Designing an antibody Fv against the flagellar rod protein FlaI

The binder covers a mostly helical surface of FlaI, a flagellar rod protein from Vibrio. One part of this surface offers leucine and valine side chains among polar neighbours, while another carries a cluster of acidic residues where a loop meets a helix. The structures here are predictions, and every statement about binding is inferred from them, with nothing measured.

The FlaI sequence: MHLRSEFEQLLDVFCEVNHNMSDCLIQEEIDTEEITSLVDTREQLLQKLLQLISQNGQLASLDKWQNAIEETQAIAGLMQEKTNQIGLSLRKYQHGKRSVQQYRKFI

The starting Fv: VH: EVQLVQSGAEVKKPGSSVKVSCKASGYTDTLPYVHWVRQAPGQGLEWIGEILPLLDTTNYNQKFKDRATLTVDKSTSTAYMELSSLRSEDTAVYYCARNTRRITRRGNQDIWGQGTLVTVSS VL: DIQMTQSPSSVSASVGDRVTITCKASQGSSKRRAWYQQKPGKSPKLLIYAKNKLQSGVPSRFSDSGSGTDFTLTISSLQPEDFATYFCQQRYSSQTTFGGGTKVEIK

The two are predicted to dock like this:
């Protein structure tokens, strides 16, 4: 009873982190510090959720858990896509060259 | 209906520590980031740090990193700020404030505690 | 280290006057800005967050604008309840920084 309630509460926050990551990733200027912070927060939530599942394996069968994991995978794809786009944009400055040779190549 | 209620005023000697409490009420969900801010007499606001109660994740102003400790007791929904090695310039009103966003550091402080005066004198 | 220069430090004004308060950050972005009002003996009160978003219950005579590291609070027609101290705030590089404050006094 208490264990399932704690799991669902943590899972709500986990899903909220995913939504905030998606919102951040669709912005024209992506806040990489915020993304890094959200990734760290999500990892800590995941460790707590997995600890609860180890105590009651039936928690992993909840639809909300399955949906959250699928959403996490979708966000990983979005992050990869945005990383590639940022890299492509930076390549334009390689040919304009004078300032970019300062070795601050950010992706 | 959300409220932050802080502990009462304290008088401390230089070199000692103070621990200020901030009890949250009116929440039906997990607490958002709690910020700590101080204001010396006649001065502006100075950010001390923040804590996410759910995960005990902390982030400090570098000025206070070696002397400030932020903690939370989740069972009582109470945040704490401890400041050690007190000096006279630490005399200030200390505020807790909740963040408008639960899990992101980008929010602002929309609900503030009433403040706790800490006086450091010999 | 981020410095926030808020000006003026005080202003003497009459009811009905237009008051403008400026904040300049040494680093950062005006995207993560806010304004607070504080009356003597009281806790700070959030007025404006993000890009000109008024907190609930804040009158429309309050507005802000900003570009780069500069942002400005405007009170279009000062009212008796507006005599207070005002603080700007920026969130940048995982740090929260407040301006030095502007005391708005009755003339």
């Amino acid at each position: 009873m208490h264990l399932r309630s704690e799991f669902e509460q943590l899972l709500d926050v986990f899903c909220e982190v995913n939504h905030n990551m998606s919102d951040c990733l669709i912005q024209e200027e992506i806040d990489t510090e915020e993304i890094t912070s959200l990734v760290d927060t999500r990892e800590q939530l995941l460790q707590k959720l997995l600890q609860l599942i180890s105590q009651n394996g039936q928690l992993a069968s909840l639809d909300k858990w399955q949906n959250a994991i699928e959403e996490t995978q979708a966000i990983a794809g979005l992050m990869q896509e945005k990383t590639n786009q940022i890299g492509l944009s930076l390549r334009k400055y390689q040919h304009g060259k004078r300032s970019v040779q300062q070795y601050r190549k950010f992706i | 209906e959300v409220q932050l209620v802080q502990s009462g005023a304290e008088v401390k000697k230089p070199g000692s520590s103070v621990k200020v409490s901030c009890k949250a009420s009116g929440y039906t969900d997990t607490l958002p980031y709690v910020h700590w801010v101080r204001q010396a007499p006649g001065q502006g606001l100075e950010w001390i740090g923040e804590i996410l109660p759910l995960l005990d994740t902390t982030n400090y102003n570098q000025k206070f990193k070696d002397r400030a400790t932020l903690t939370v007791d989740k069972s009582t929904s109470t945040a704490y700020m401890e400041l050690s090695s007190l000096r006279s310039e630490d005399t200030a009103v200390y505020y807790c404030a909740r963040n408008t966003r639960r899990i992101t550091r980008r929010g602002n402080q929309d609900i503030w505690g009433q403040g706790t005066l800490v006086t450091v004198s010999s | 280290d981020i410095q926030m220069t808020q000006s003026p430090s005080s202003v003497s004004a009459s009811v009905g006057d237009r008051v403008t308060i400026t904040c300049k950050a040494s680093q950062g972005s005006s995207k993560r800005r806010a304004w607070y009002q504080q009356k003597p003996g009281k806790s700070p009160k959030l007025l404006i967050y993000a890009k000109n978003k008024l907190q609930s219950g804040v009158p429309s005579r309050f507005s802000d604008s900003g570009s780069g590291t500069d942002f400005t609070l405007t009170i279009s027609s000062l009212q008796p309840e507006d005599f207070a101290t005002y603080f700007c705030q920026q969130r940048y590089s995982s740090q929260t920084t407040f301006g030095g404050g502007t005391k708005v006094e009755i003339k």

Numbering runs sequentially along each chain, and binder residues are marked VH or VL. At the start, CDR-H1 and CDR-H2 lie against the FlaI helices, CDR-H3 reaches from FlaI Glu16 to Glu34, and the VL loops meet the acidic stretch from FlaI Glu29 to Glu33. Each step edits the best design so far and is compared with it.

The first step combines VH R101L with VL R32K, and the predicted effect is strongly negative. VH Arg101 in CDR-H3 hydrogen-bonds to FlaI Asn20, and VL Arg32 in CDR-L1 forms a salt bridge with FlaI Asp31. A leucine side chain cannot hydrogen-bond, while lysine keeps the charge with less reach. The variant cannot be placed reliably on the target, so either loss may matter. Neither edit is kept.

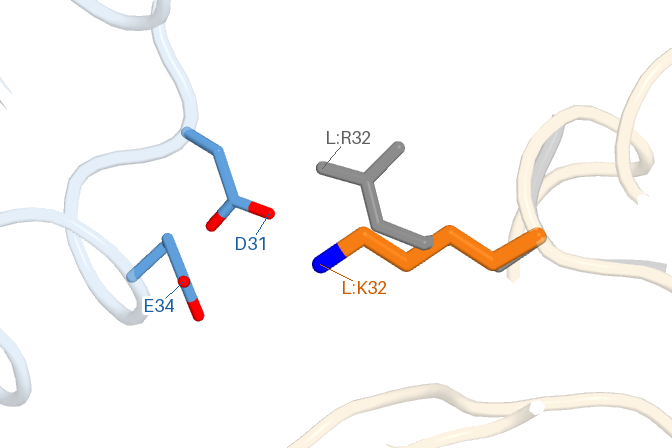
VL R32K is laid onto the earlier pose beside FlaI Asp31 and Glu34, with the old side chain gray, the new one orange and target residues blue. The close-ups each come from a single predicted structure, whose polar contacts are dashed; some don't hold up in repeat predictions, and the text doesn't count them.

Next come VH G107H and VL S93K, which make predicted binding much weaker. VH Gly107 in CDR-H3 has no lasting target contact, while VL Ser93 in CDR-L3 makes a backbone hydrogen bond to FlaI Glu33. Larger side chains might disturb either loop, but no dependable bound structure emerges to show this. The starting design stays.

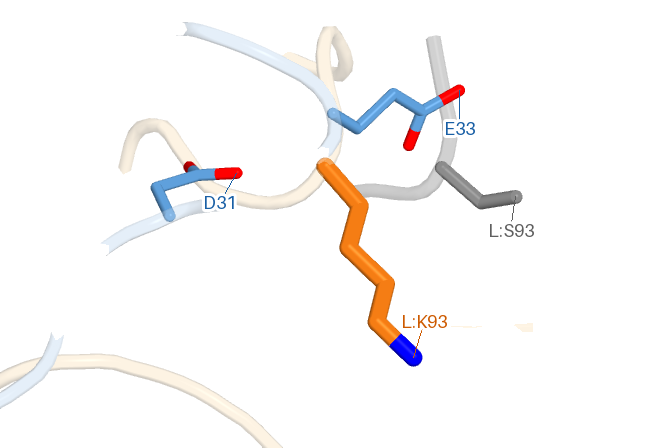
VL S93K is shown with FlaI Asp31 and Glu33.

In step three, VH D29R with VH L54Y is predicted to be highly deleterious. VH Asp29 in CDR-H1 only grazes FlaI Gln9, whereas VH Leu54 in CDR-H2 rests against the hydrophobic FlaI Leu10 and Val13. Tyrosine may be too bulky for that patch, although the variant's position is too uncertain to tell. The pair is dropped.

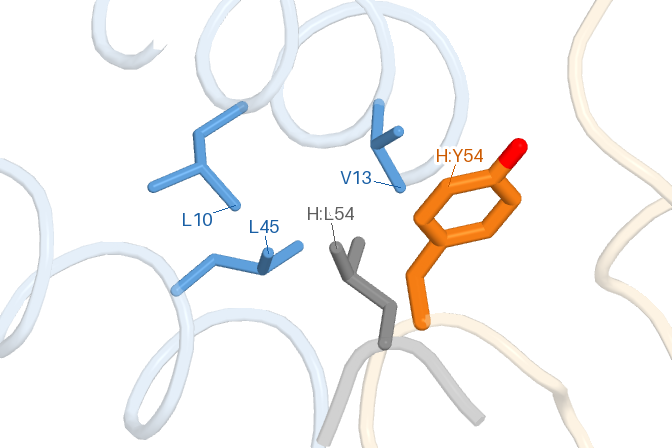
VH L54Y appears beside FlaI Leu10, Val13 and Leu45.

With VH I103G and VL S94N, the modelled interaction gets far weaker. VH Ile103 in CDR-H3 lies across FlaI Glu16, Val17 and Asn20, and VL Ser94 in CDR-L3 hydrogen-bonds to FlaI Glu33. Glycine removes the packing side chain and makes a loop more flexible, a plausible reason why the variant finds no convincing fit, though asparagine may contribute. Both edits are discarded.

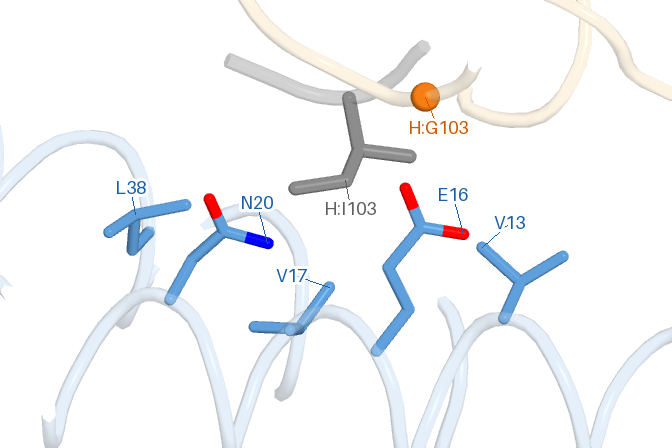
VH I103G is overlaid on the earlier pose near FlaI Glu16, Val17 and Asn20.

Step five pairs VH L54Y with VH R102K, and predicted binding is much weaker. Besides replacing the leucine on FlaI Leu10 and Val13, it alters VH Arg102 in CDR-H3, which both packs against FlaI Glu16 and pairs with its charge. Lysine is also positive but lacks arginine's broad, flat end. The new contacts cannot be trusted, and the edits are dropped. Suspicion of the tyrosine grows, though neither step isolates it.

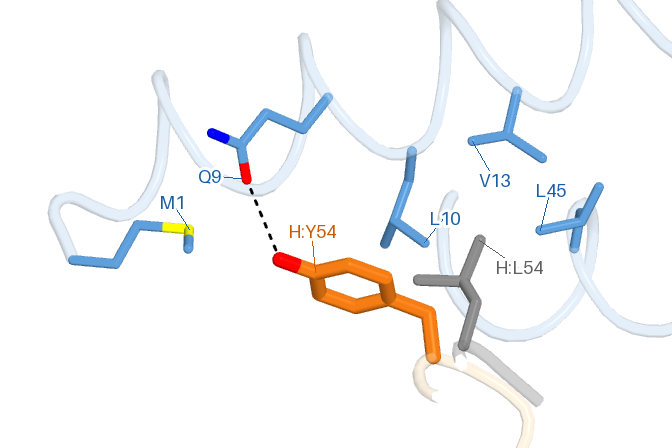
VH L54Y is drawn with FlaI Gln9, Leu10, Val13 and Leu45.

VH T104Y and VL K31Y follow, with a large negative predicted effect. VH Thr104 in CDR-H3 hydrogen-bonds to FlaI Glu34, and VL Lys31 in CDR-L1 forms a salt bridge with FlaI Glu29. Adding rings and removing a positive charge may suit this acidic region poorly, but the variant has no well-defined placement to confirm it. The starting design remains.

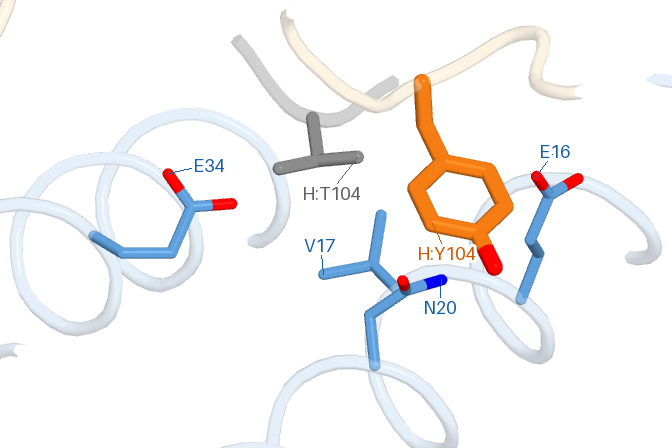
VH T104Y is set onto the earlier pose among FlaI Glu16, Val17, Asn20 and Glu34.

Step seven introduces VH L55N and VH I103Y, and the modelled interaction gets much weaker. VH Leu55 in CDR-H2 nestles among FlaI Thr41, Gln44, Leu45 and Lys48, where asparagine would offer less nonpolar surface. Tyrosine may crowd the place that VH Ile103 fills by FlaI Val17. With no reliable complex, these remain inferences. Neither edit carries forward.

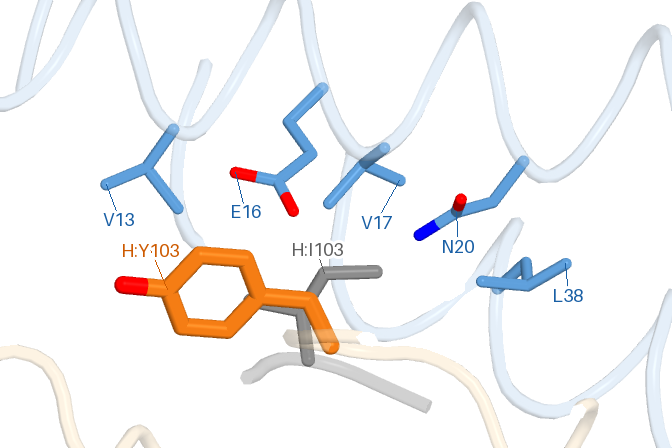
VH I103Y is shown with FlaI Val13, Glu16, Val17, Asn20 and Leu38.

The combination of VH L55D and VH R102H is predicted to be severely deleterious. Aspartate puts a charge where leucine meets FlaI Leu45, and histidine, usually uncharged, is unlikely to preserve the salt bridge to FlaI Glu16. Nearby FlaI Lys48 could in principle pair with the aspartate, yet no credible binding arrangement results. The pair is set aside.

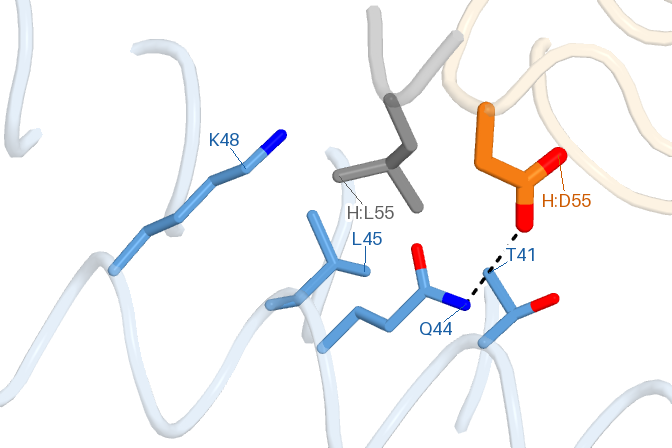
VH L55D appears with FlaI Thr41, Gln44, Leu45 and Lys48.

Step nine makes VH L54I and VH R105G, and predicted binding is stronger. Isoleucine keeps the packing against FlaI Leu10 and Val13 with a differently branched shape. VH Arg105 in CDR-H3 only brushes FlaI Glu34 and Ser37, and the glycine replacing it makes no steady contact.

Around them, VH Arg101 gains a salt bridge to FlaI Glu34, and VH Arg106 switches its charge pairing from FlaI Glu34 to Asp31 and Glu33. VH Thr104 loses its hydrogen bond, and VL Ser94 loses its backbone one. Glycine may let the loop settle better against the acidic cluster, but the two edits cannot be separated. Both enter the best design so far.

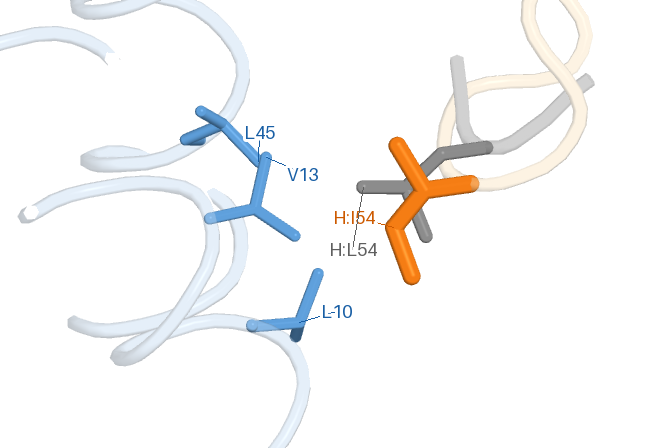
VH L54I is drawn beside FlaI Leu10, Val13 and Leu45.

On this new background, VH L55R with VL K31G has a strongly negative predicted effect. Arginine brings a positive charge to where VH Leu55 packs against FlaI Leu45 and the likewise positive Lys48. Glycine removes the VL side chain that pairs with FlaI Glu29. Either could explain why the variant cannot be positioned with confidence, and neither is retained.

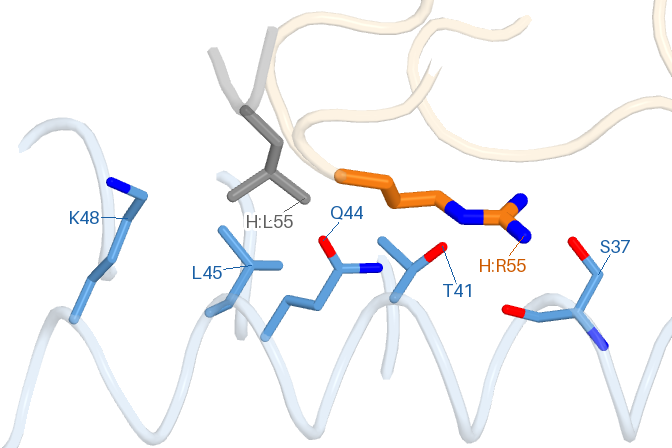
VH L55R is laid onto the earlier pose by FlaI Thr41, Gln44, Leu45 and Lys48.

Step eleven tries VH L52T and VL S94D, and the modelled interaction gets far weaker. VH Leu52 in CDR-H2 lightly touches FlaI Thr41, as VL Ser94 does FlaI Glu33, and neither replacement holds a contact. New salt bridges appear, including VH Asp56 with FlaI Lys48, but VH Leu55 loses its packing against FlaI Gln44 and Lys48, and VH Arg101 its bond to FlaI Asn20. VH Leu52 may support its loop, and the new aspartate may be repelled by the acidic cluster. The edits are dropped.

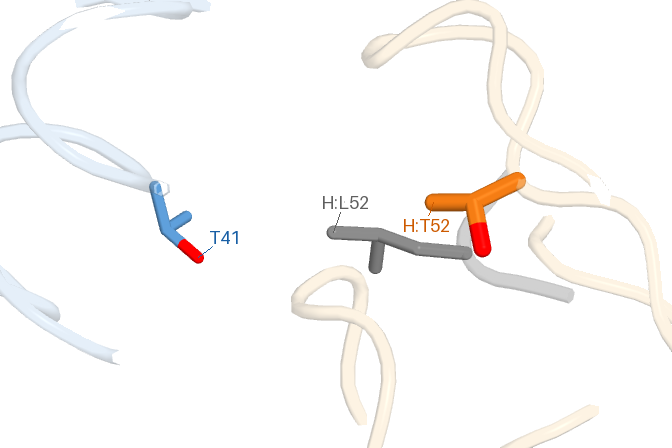
VH L52T is shown next to FlaI Thr41.

VH R106K together with VL R32Y is predicted to be beneficial. VH Lys106 in CDR-H3 preserves the salt bridges to FlaI Asp31 and Glu33, though it no longer packs against Glu34. VL Tyr32 trades arginine's salt bridges to FlaI Asp31 and Glu34 for hydrogen bonds and adds packing against Asp31, while VL Lys31 loses its bridge to FlaI Glu29. An acidic patch can apparently be served by a polar ring as well as by charge. Both edits carry forward.

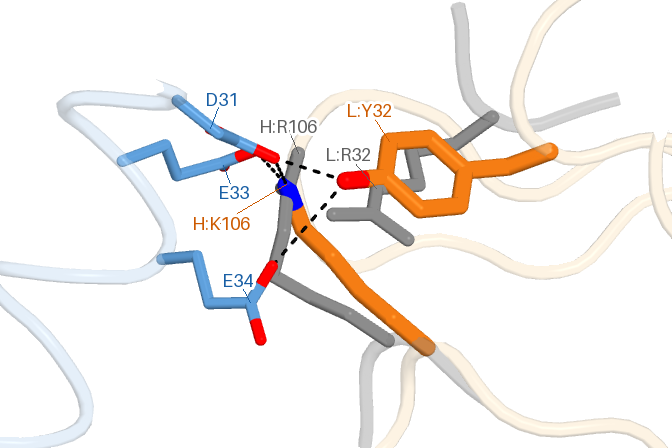
VH R106K and VL R32Y appear with FlaI Asp31, Glu33 and Glu34.

Step thirteen, VH K106R with VL R91K, is predicted to be roughly neutral. The restored arginine makes the same salt bridges and packs against FlaI Glu34 instead of Glu33. VL position 91 in CDR-L3 has no steady contact with either side chain. This hints that VL Tyr32 supplies the previous gain, although the accompanying VL edit prevents a clean comparison. The best design so far is unchanged.

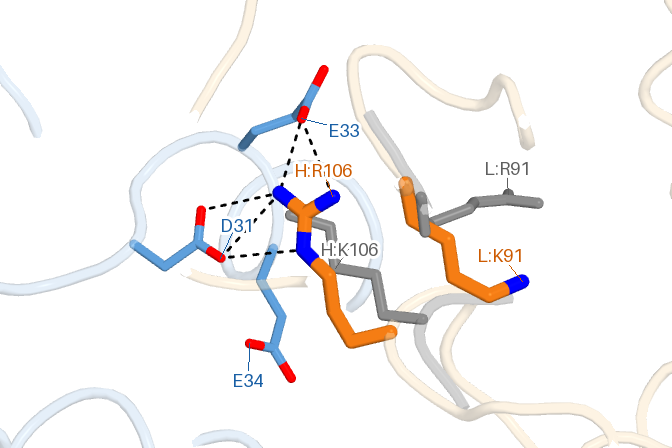
VH K106R and VL R91K are drawn with FlaI Asp31, Glu33 and Glu34.

After VH R101L and VH G107H, predicted binding is far weaker. Leucine gives up the hydrogen bond to FlaI Asn20 and the salt bridge to Glu34, while histidine, in place of a glycine without contacts, merely grazes FlaI Glu16. The binder shifts, gaining VL contacts with FlaI Asp31 but losing others, including the bridge from VH Arg102 to FlaI Glu16. VH Arg101 may anchor the pose, or histidine may distort the loop. Neither edit stays.

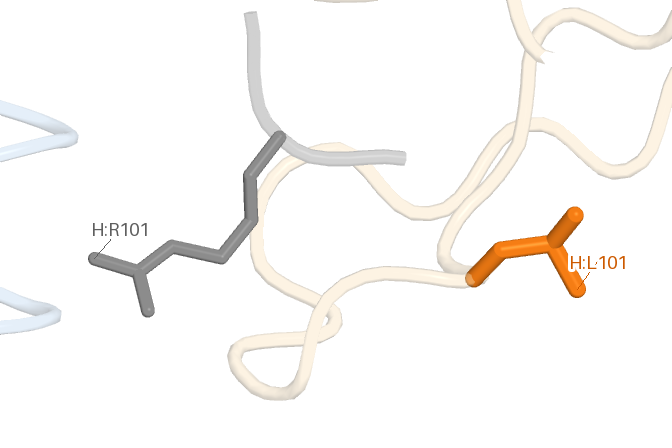
VH R101L is shown with the old binder laid onto the new pose and no FlaI residue near enough to draw.

Step fifteen joins VH I103G to VL S93K, and the predicted effect is sharply negative. Isoleucine's packing against FlaI Glu16, Val17 and Asn20 gives way to glancing contacts. VH Ile54 also loses its packing against FlaI Val13, and VH Arg101 its bridge to FlaI Glu34. Where serine only skims FlaI Glu33, VL Lys93 packs against it and adds a backbone hydrogen bond to Asp31, but these gains apparently do not compensate. The pair is discarded.

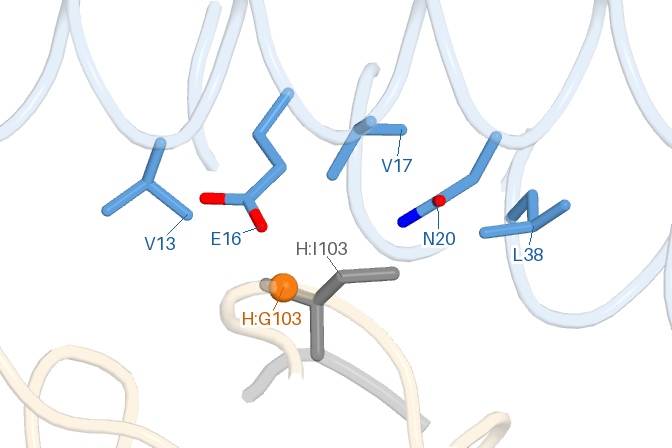
VH I103G appears among FlaI Val13, Glu16, Val17, Asn20 and Leu38.

With VH L52Q and VL K31R, the modelled interaction gets much weaker. Glutamine loses leucine's faint contact with FlaI Thr41, while arginine exchanges lysine's light touch on FlaI Asp31 for a hydrogen bond to the backbone of Glu29. Elsewhere, VH Thr30, Ile54 and Leu55 lose their packing against FlaI Gln9, Leu10 and Leu45, respectively. This again suggests, without proving, that VH Leu52 positions its neighbours. The edits are not kept.

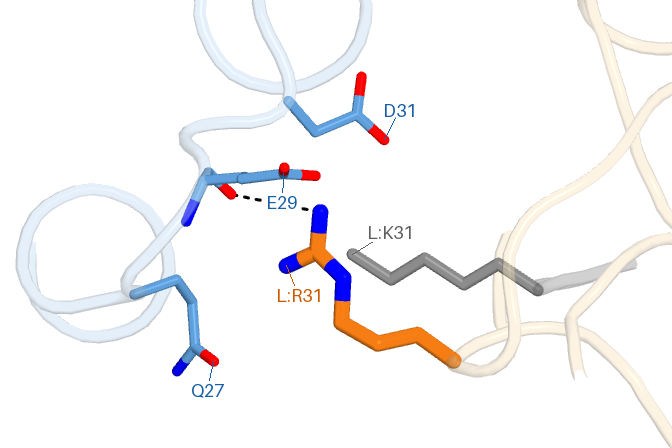
VL K31R is shown beside FlaI Gln27, Glu29 and Asp31.

The best design overall comes from step twelve and carries VH L54I, VH R105G, VH R106K and VL R32Y. Its predicted binding is far stronger than that of the starting design, though confidence in the modelled interface is only moderate.

Its sequence: VH: EVQLVQSGAEVKKPGSSVKVSCKASGYTDTLPYVHWVRQAPGQGLEWIGEILPILDTTNYNQKFKDRATLTVDKSTSTAYMELSSLRSEDTAVYYCARNTRRITGKGNQDIWGQGTLVTVSS VL: DIQMTQSPSSVSASVGDRVTITCKASQGSSKYRAWYQQKPGKSPKLLIYAKNKLQSGVPSRFSDSGSGTDFTLTISSLQPEDFATYFCQQRYSSQTTFGGGTKVEIK

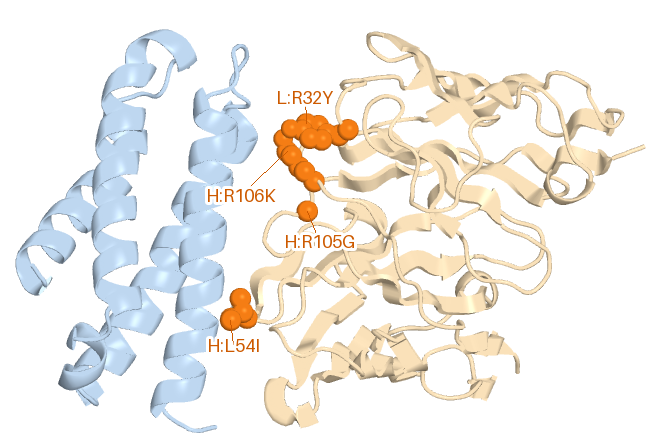
The whole final complex shows FlaI in pale blue and the Fv in pale orange, with side chains that differ from the start as orange spheres.

On the helices, the predictions favor medium-sized aliphatic side chains: VH Ile54 on FlaI Leu10 and Val13, VH Leu55 by FlaI Leu45, and VH Ile103 over FlaI Val17, with VH Thr30 adding packing at FlaI Gln9. They also favor keeping VH Arg101 for FlaI Asn20 and Glu34, and VH Arg102 for FlaI Glu16. At the cluster of FlaI Asp31, Glu33 and Glu34, they favor lysine or arginine at VH 106, next to a glycine at VH 105, and a hydrogen-bonding tyrosine at VL 32.

Because the edits come in pairs, advice on any single position is tentative. Still, the predictions favor leaving VH Leu52 and Gly107 in place despite their scant contact, and avoiding tyrosine at VH 54, polar or charged residues at VH 55, glycine or tyrosine at VH 103, and the loss of arginine at VH 101 or 102.